User: The target is a putative DsrE family protein from Desulfovibrionaceae.

Target sequence: MSKYLFVLARGPEDGGRVERCLRLARLAVLKGHEVSLFLMDEAVLLAQRFICSQPDKLPEVAPDALCQHFQFLRKARASILLDVHSARQRLGIRPALPSGLALMSDAAMLDLAEESKVFSF

Starting binder: SRLIREIIEKVEEILSGRVRSREERRRRIREIIALLQEILTGGEEDPHEFRLDYVFLVLRNILAEEDPDEEEVRRQLREVLREVRSILEAMS

Predicted complex (target, then binder):
């Protein structure tokens, strides 16, 4: 078992990078690794987009796949962490976060990175 | 589909009552997880991968509990069996 930290700064508008990040994070879980996903900048918007309002429909592949990978990480209890500054800027001063999501400072993220294999997107 | 059939057979063996110990059951569940890992990390997108993701997570959670309730484990394995059988049927 290794610790992996996936840092994602791109939002839903950059579906290719978001998809690659989430797909690799899912694969790391499937390979038996401990996974953290750190969302910063526009990526914090993923926490709003995919958790509370995604219906079970037969959509086009890309949006559905992103939501499904994100929900897999939540159900797998990967650590989904939001940069406190980005979340404040884009989600509000005291954002209501679903269960399993947490805010994290830059300092705490660097502590986590010291013990992790880090991928940045 | 060969790996899916093998998963079904292994789940059926556990549920048949021929698996005599909790330790042997855990070993067989780890074998099923390895088959799922082979399917899910094999590089090709599968239209059923998200259903198989669910099966993977259920089995992983069974193994995560040190002293699981035996009846709950059997219920979860029956659910896994129904799901994997349904996936195999959809492949044909």
């Amino acid at each position: 078992m290794s610790k992996y930290l996936f840092v994602l700064a791109r939002g839903p508008e950059d579906g290719g990078r978001v998809e690659r990040c989430l797909r690799l994070a899912r694969l790391a879980v499937l390979k038996g690794h401990e996974v953290s996903l750190f969302l910063m900048d526009e990526a914090v918007l993923l926490a709003q987009r995919f958790i509370c309002s995604q219906p079970d429909k037969l959509p086009e592949v890309a949006p559905d796949a992103l939501c499904q990978h994100f929900q897999f990480l939540r159900k797998a209890r990967a650590s989904i962490l939001l940069d406190v500054h980005s979340a404040r800027q884009r989600l509000g001063i005291r954002p209501a976060l679903p269960s399993g999501l947490a805010l994290m400072s830059d300092a705490a993220m660097l502590d986590l990175a010291e013990e992790s294999k880090v991928f940045s997107f | 589909s060969r790996l899916i059939r093998e998963i079904i057979e292994k789940v059926e063996e556990i549920l048949s009552g021929r698996v005599r110990s909790r330790e042997e059951r855990r070993r067989r569940i780890r074998e099923i997880i390895a088959l799922l890992q082979e399917i899910l990390t094999g590089g090709e997108e599968d239209p059923h991968e998200f259903r198989l993701d669910y099966v993977f997570l259920v089995l992983r959670n069974i193994l995560a509990e040190e002293d699981p309730d035996e009846e709950e484990v059997r219920r979860q394995l029956r659910e896994v069996l129904r799901e994997v059988r349904s996936i195999l049927e959809a492949m044909s």

All structures and outcomes here come from predictions, not from measurements. What does Val58Glu do in the binder?

Reply: Predicted binding is stronger, and this variant becomes the running best. Val58 has no steady target contact, whereas Glu58 forms a salt bridge with the target's Lys75, the likely source of the gain. Elsewhere, binder Glu83 meets target Leu58, and binder Phe56 leaves target Phe72.

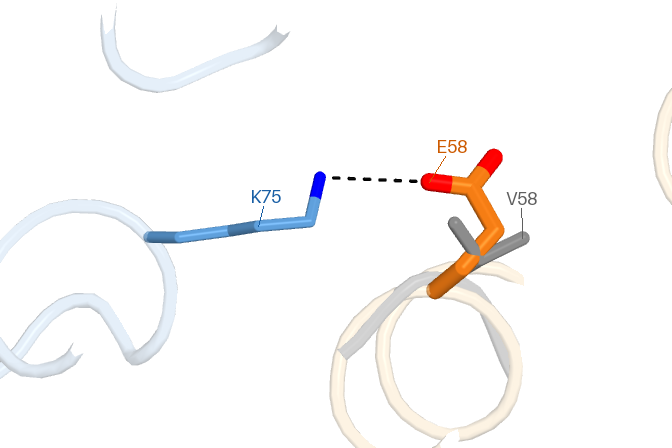
Val58Glu beside target Lys75, with the old binder laid onto the new pose, the old side chain gray, the new one orange and target residues blue. In every panel, a dashed line is a polar contact in that particular model; the description keeps to bonds found in a majority of the models.

User: What about Leu57Arg?

Reply: It makes predicted binding far weaker, so Leu57 stays. Leucine rests against the target's Phe72, Lys75 and Ala76. The arginine variant cannot be placed reliably, but a long, positive side chain plausibly suits neither this largely nonpolar patch nor its lysine.

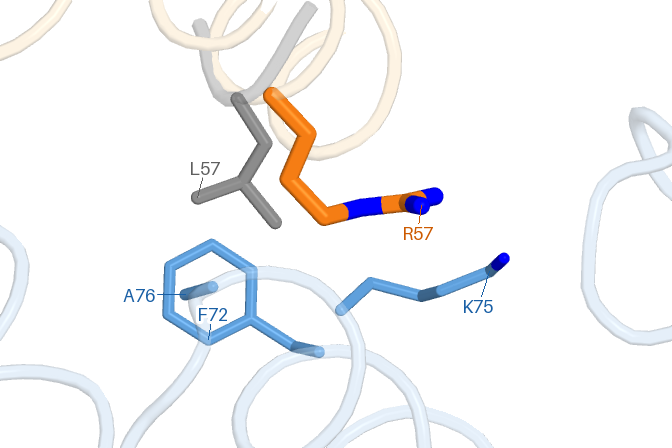
Leu57Arg with target Phe72, Lys75 and Ala76.

User: And Leu40Ile together with Glu83Ala?

Reply: The pair weakens predicted binding and is dropped. Either side chain at 40 touches target Leu30, while Ala83 only grazes target Leu58, which Glu83 lies against. That loss may matter, but the two effects cannot be separated.

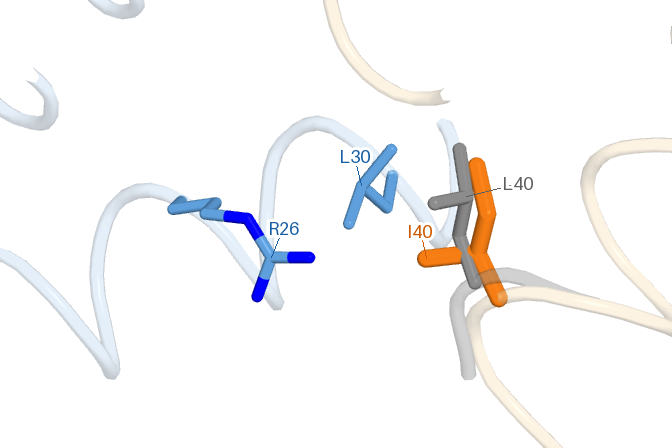
Leu40Ile with target Arg26 and Leu30.

User: How does Tyr54Met fare?

Reply: Predicted binding is stronger, and Met54 is carried forward. Tyrosine contacts the target's Lys57, Leu58, Pro59 and Lys75 and hydrogen-bonds to the Lys57 backbone. Methionine instead settles against target Phe72. Its flexible, nonpolar chain may fit that ring well enough to outweigh the lost loop contacts.

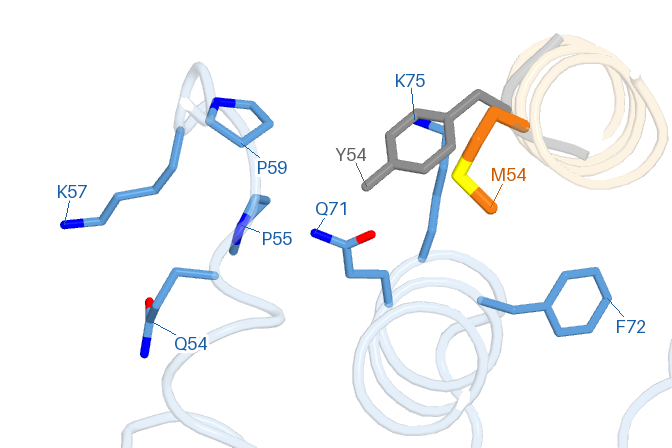
Tyr54Met with target residues including Lys57, Pro59, Phe72 and Lys75.

User: What happens with Asp53Leu, next door in helix 3?

Reply: Binding is predicted to be weaker, so Asp53 remains. Leucine touches the target's Arg26, Leu30 and Phe72 but cannot replace aspartate's salt bridge to Arg26. Binder Glu49 also loses contact with Arg26, and binder Asn61 its hydrogen bond to the target's Lys75 backbone. Leucine's packing apparently falls short of compensating.

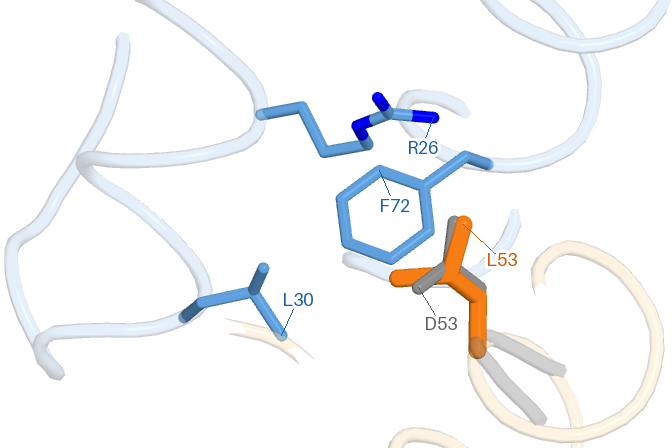
Asp53Leu with target Arg26, Leu30 and Phe72.

User: And Asn61Gln?

Reply: Predicted binding is about the same, and the running best keeps Asn61. The longer amide gives up the hydrogen bond to the target's Lys75 backbone and merely brushes Arg77. The contacts do not explain why this is tolerated.

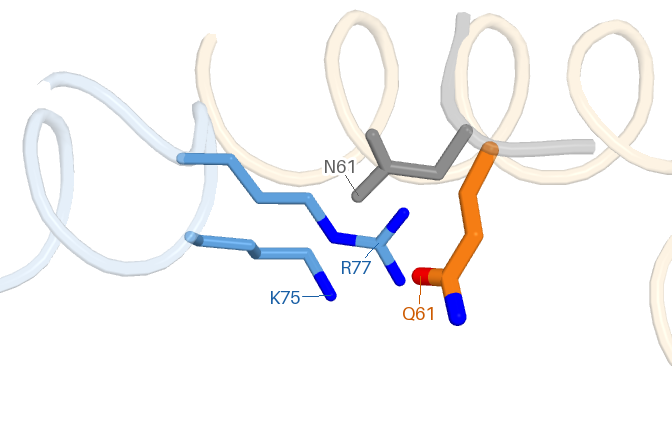
Asn61Gln with target Lys75 and Arg77.

User: What does Leu57Ala do?

Reply: It strengthens predicted binding and joins the running best. Alanine retains leucine's contacts with target Phe72, Lys75 and Ala76. Around it, binder Phe56 regains target Phe72, binder Glu58 lies along target Lys75, and binder Arg60 hydrogen-bonds to the target's Val29 backbone. A smaller side chain probably lets helix 3 sit closer.

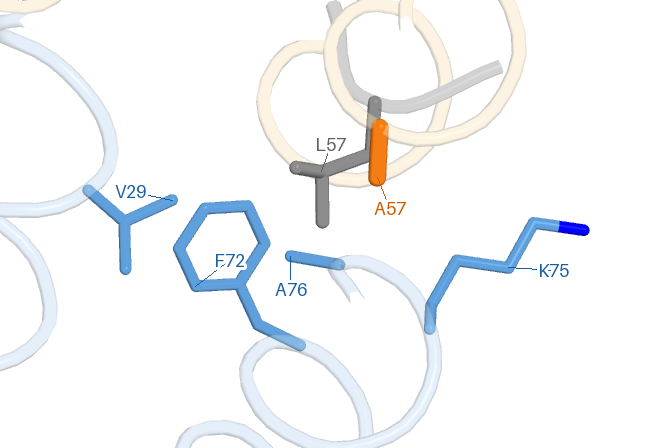
Leu57Ala with target Val29, Phe72, Lys75 and Ala76.

User: How about Gln76Lys with Glu83Val, both in helix 4?

Reply: Together they give stronger predicted binding, and both are kept. Neither position has a steady target contact just before this change. Lys76 still has none, but nonpolar Val83 meets target Leu58. The binder also gains a salt bridge from Glu49 to target Arg23, a contact from Phe50 to target Ala62, and a hydrogen bond from Arg51 to the target's Pro59 backbone. Neither substitution can be credited alone.

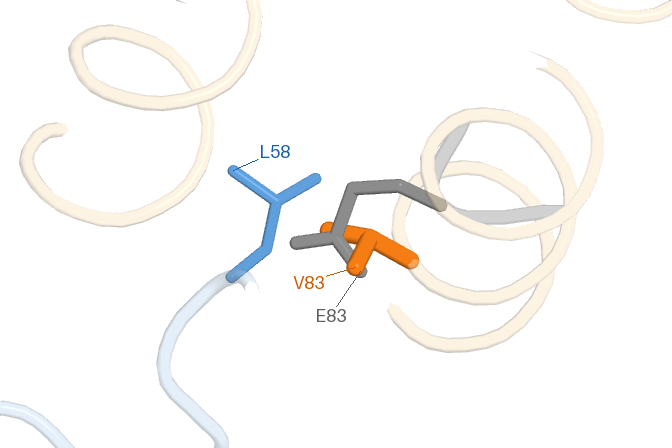
Glu83Val with target Leu58.

User: And Met54Ile?

Reply: Predicted binding is weaker, so Met54 stays. Methionine now nestles among the target's Pro59, Gln71, Phe72 and Lys75, while isoleucine reaches only Leu58 and Lys75. Binder Phe50 and Glu79 also lose contacts with the target loop. A shorter, branched side chain seems to fit this space poorly.

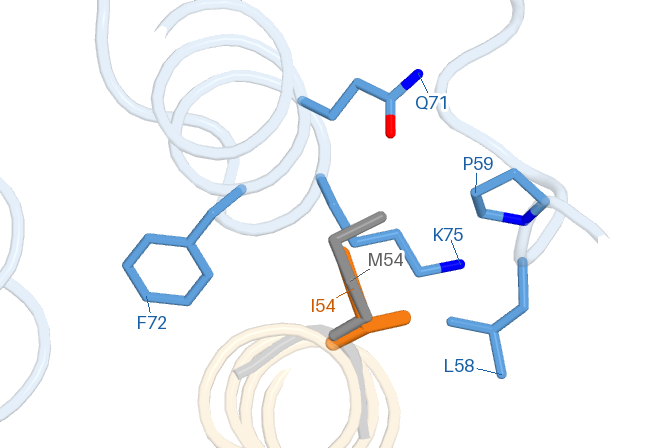
Met54Ile with target Leu58, Pro59, Gln71, Phe72 and Lys75.

User: What comes of Phe50Met?

Reply: Far weaker predicted binding, and Phe50 is retained. Its ring lies against the target's Pro59, Ala62, Pro63, Gln68 and Gln71, whereas methionine touches just Gln68 and His69. Binder Arg51 and Glu79 also lose their hydrogen bonds to the target backbone, suggesting that the broad ring helps hold the loop against the binder.

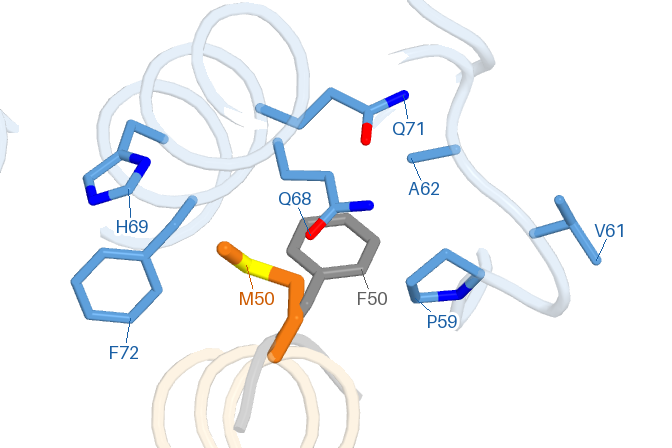
Phe50Met with target residues including Pro59, Ala62, Gln68, His69 and Gln71.

User: What about Glu49Asp?

Reply: Predicted binding hardly changes, and Glu49 stays. Glutamate forms salt bridges with the target's Arg23 and Arg26, while the shorter aspartate scarcely reaches Arg26. These bridges appear to contribute little.

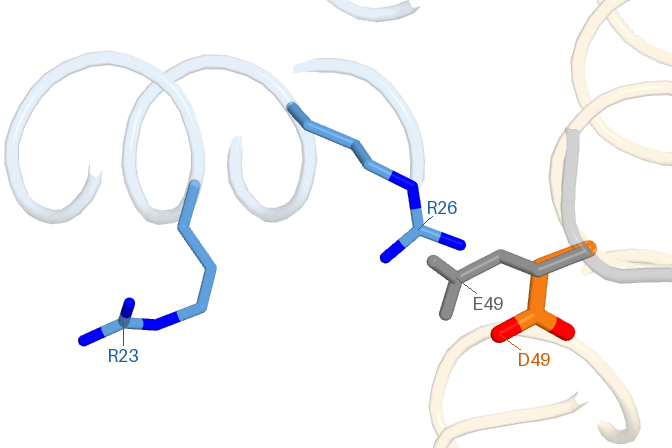
Glu49Asp with target Arg23 and Arg26.

User: And Gln37Ile with Asp53Tyr?

Reply: This variant roughly matches the running best in predicted binding and is not adopted. In helix 2, Ile37 trades a hydrogen bond to the target's Leu30 backbone for packing against that residue. Tyr53 loses the salt bridge but covers target Arg26, Leu30 and Phe72, and binder Glu49 loses its bridge to target Arg23. Added packing may offset the polar losses, though each substitution's share is unknown.

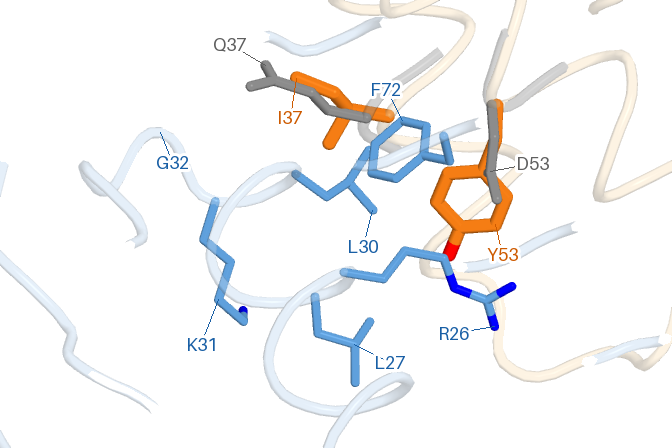
Asp53Tyr and Gln37Ile with target residues including Arg26, Leu30 and Phe72.

User: How do Arg60Lys and Glu79Leu fare together?

Reply: Predicted binding weakens, and neither is kept. Arg60 hydrogen-bonds to the target backbone at Val29 and Ala76, while Lys60 finds no steady partner. Leu79 still touches target Leu58 but loses glutamate's hydrogen bond there and its contact with target Lys57. Binder Arg51 also releases target Pro59. The lost backbone bonds are a plausible cause, without singling out either substitution.

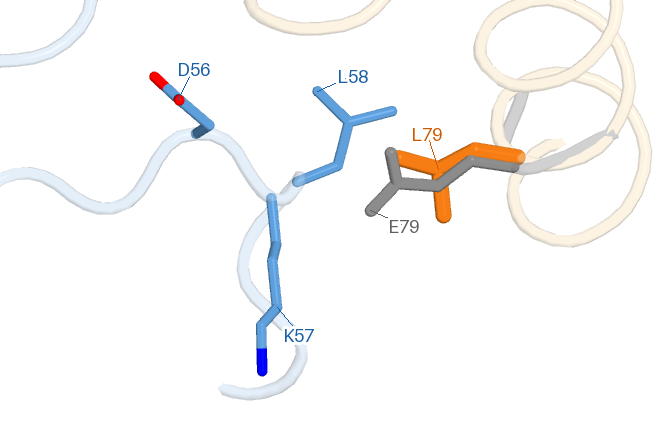
Glu79Leu with target Asp56, Lys57 and Leu58.

User: What does Phe50Tyr do?

Reply: It leaves predicted binding about level, so Phe50 remains. Tyrosine preserves the contacts with target Pro59, Ala62, Pro63 and Gln68, and hydrogen-bonds to Gln71. The shared aromatic ring seems to be what counts.

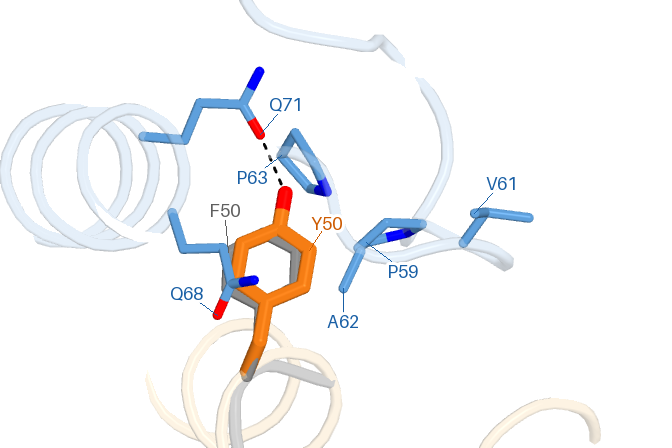
Phe50Tyr with target Pro59, Val61, Ala62, Pro63, Gln68 and Gln71.

User: And Glu79Ala?

Reply: Predicted binding is essentially unchanged, and Glu79 stays. Alanine gives up the contacts with target Lys57 and Leu58, bar a faint touch on the latter, and binder Arg82 loses its salt bridge to target Glu60. Glu79 thus looks dispensable. That casts suspicion on Arg60Lys in the earlier pair, although leucine at 79 could carry its own cost.

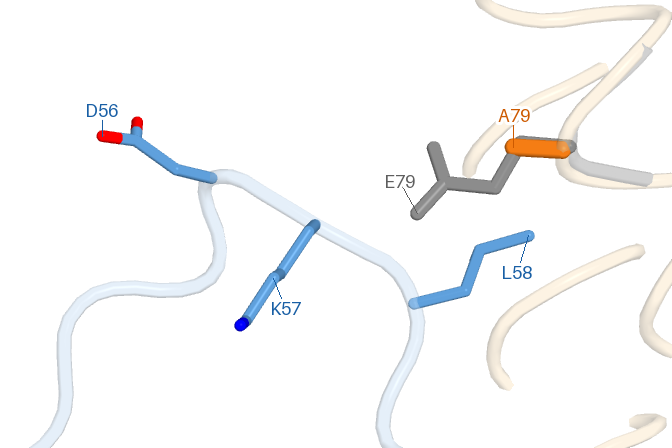
Glu79Ala with target Asp56, Lys57 and Leu58.

User: What happens with Asn61Ser?

Reply: Serine gives weaker predicted binding and is discarded. Asn61 now hydrogen-bonds to the target's Arg77 as well as its Lys75 backbone, and serine holds neither. Since glutamine is tolerated in an earlier design without the Lys75 bond, side-chain reach or the newer Arg77 contact may be the difference.

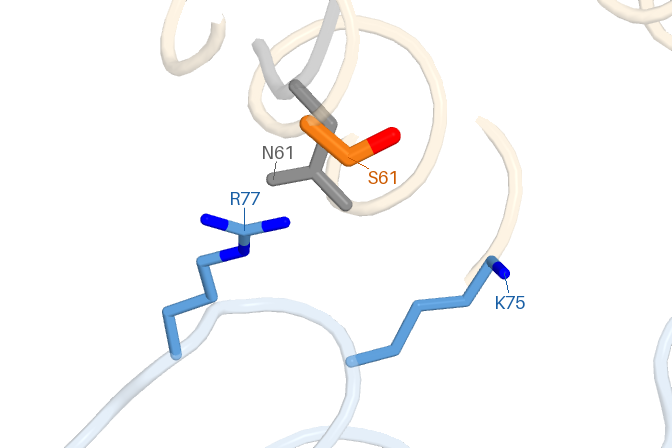
Asn61Ser with target Lys75 and Arg77.

User: How about Arg51Ile?

Reply: There is little change in predicted binding, and Arg51 is kept. Isoleucine still rests against target Glu60 but lacks the hydrogen bond to the target's Pro59 backbone, which therefore seems nonessential.

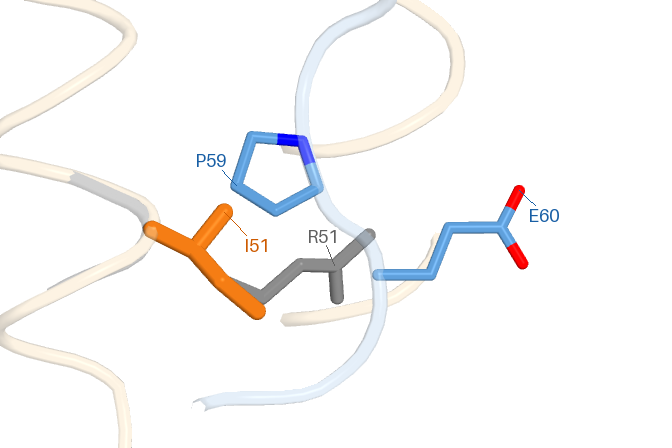
Arg51Ile with target Pro59 and Glu60.

User: Which design is best overall?

Reply: The one carrying Tyr54Met, Leu57Ala, Val58Glu, Gln76Lys and Glu83Val. Its predicted binding is far stronger than the starting binder's, and its interface is modelled with confidence.

Final binder: SRLIREIIEKVEEILSGRVRSREERRRRIREIIALLQEILTGGEEDPHEFRLDMVFAELRNILAEEDPDEEEVRRKLREVLRVVRSILEAMS

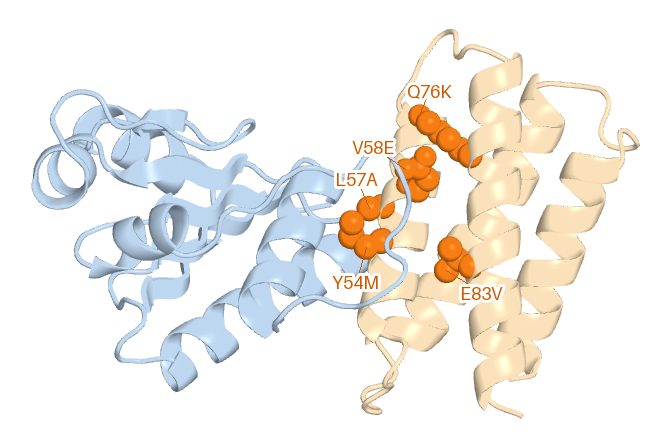
The whole final complex, with the target pale blue, the binder pale orange and side chains that differ from the start as orange spheres.

User: What does this target want from a binder?

Reply: The predictions favor an interface carried by binder helix 3. They prefer an aromatic ring at 50 against the target loop, flexible methionine at 54 and small alanine at 57 against target Phe72, and glutamate at 58 to pair with target Lys75. They also support keeping Asp53 opposite target Arg26, Asn61 beside target Arg77, and probably Arg60 for its bonds to the target backbone. On the flanks, binder Gln37, Leu40 and Thr41 meet target Leu30, and nonpolar Val83 meets target Leu58. Binder positions 49, 51 and 79 look more forgiving.

The predictions most disfavor arginine at 57 and methionine at 50, followed by isoleucine at 54, leucine at 53 and serine at 61.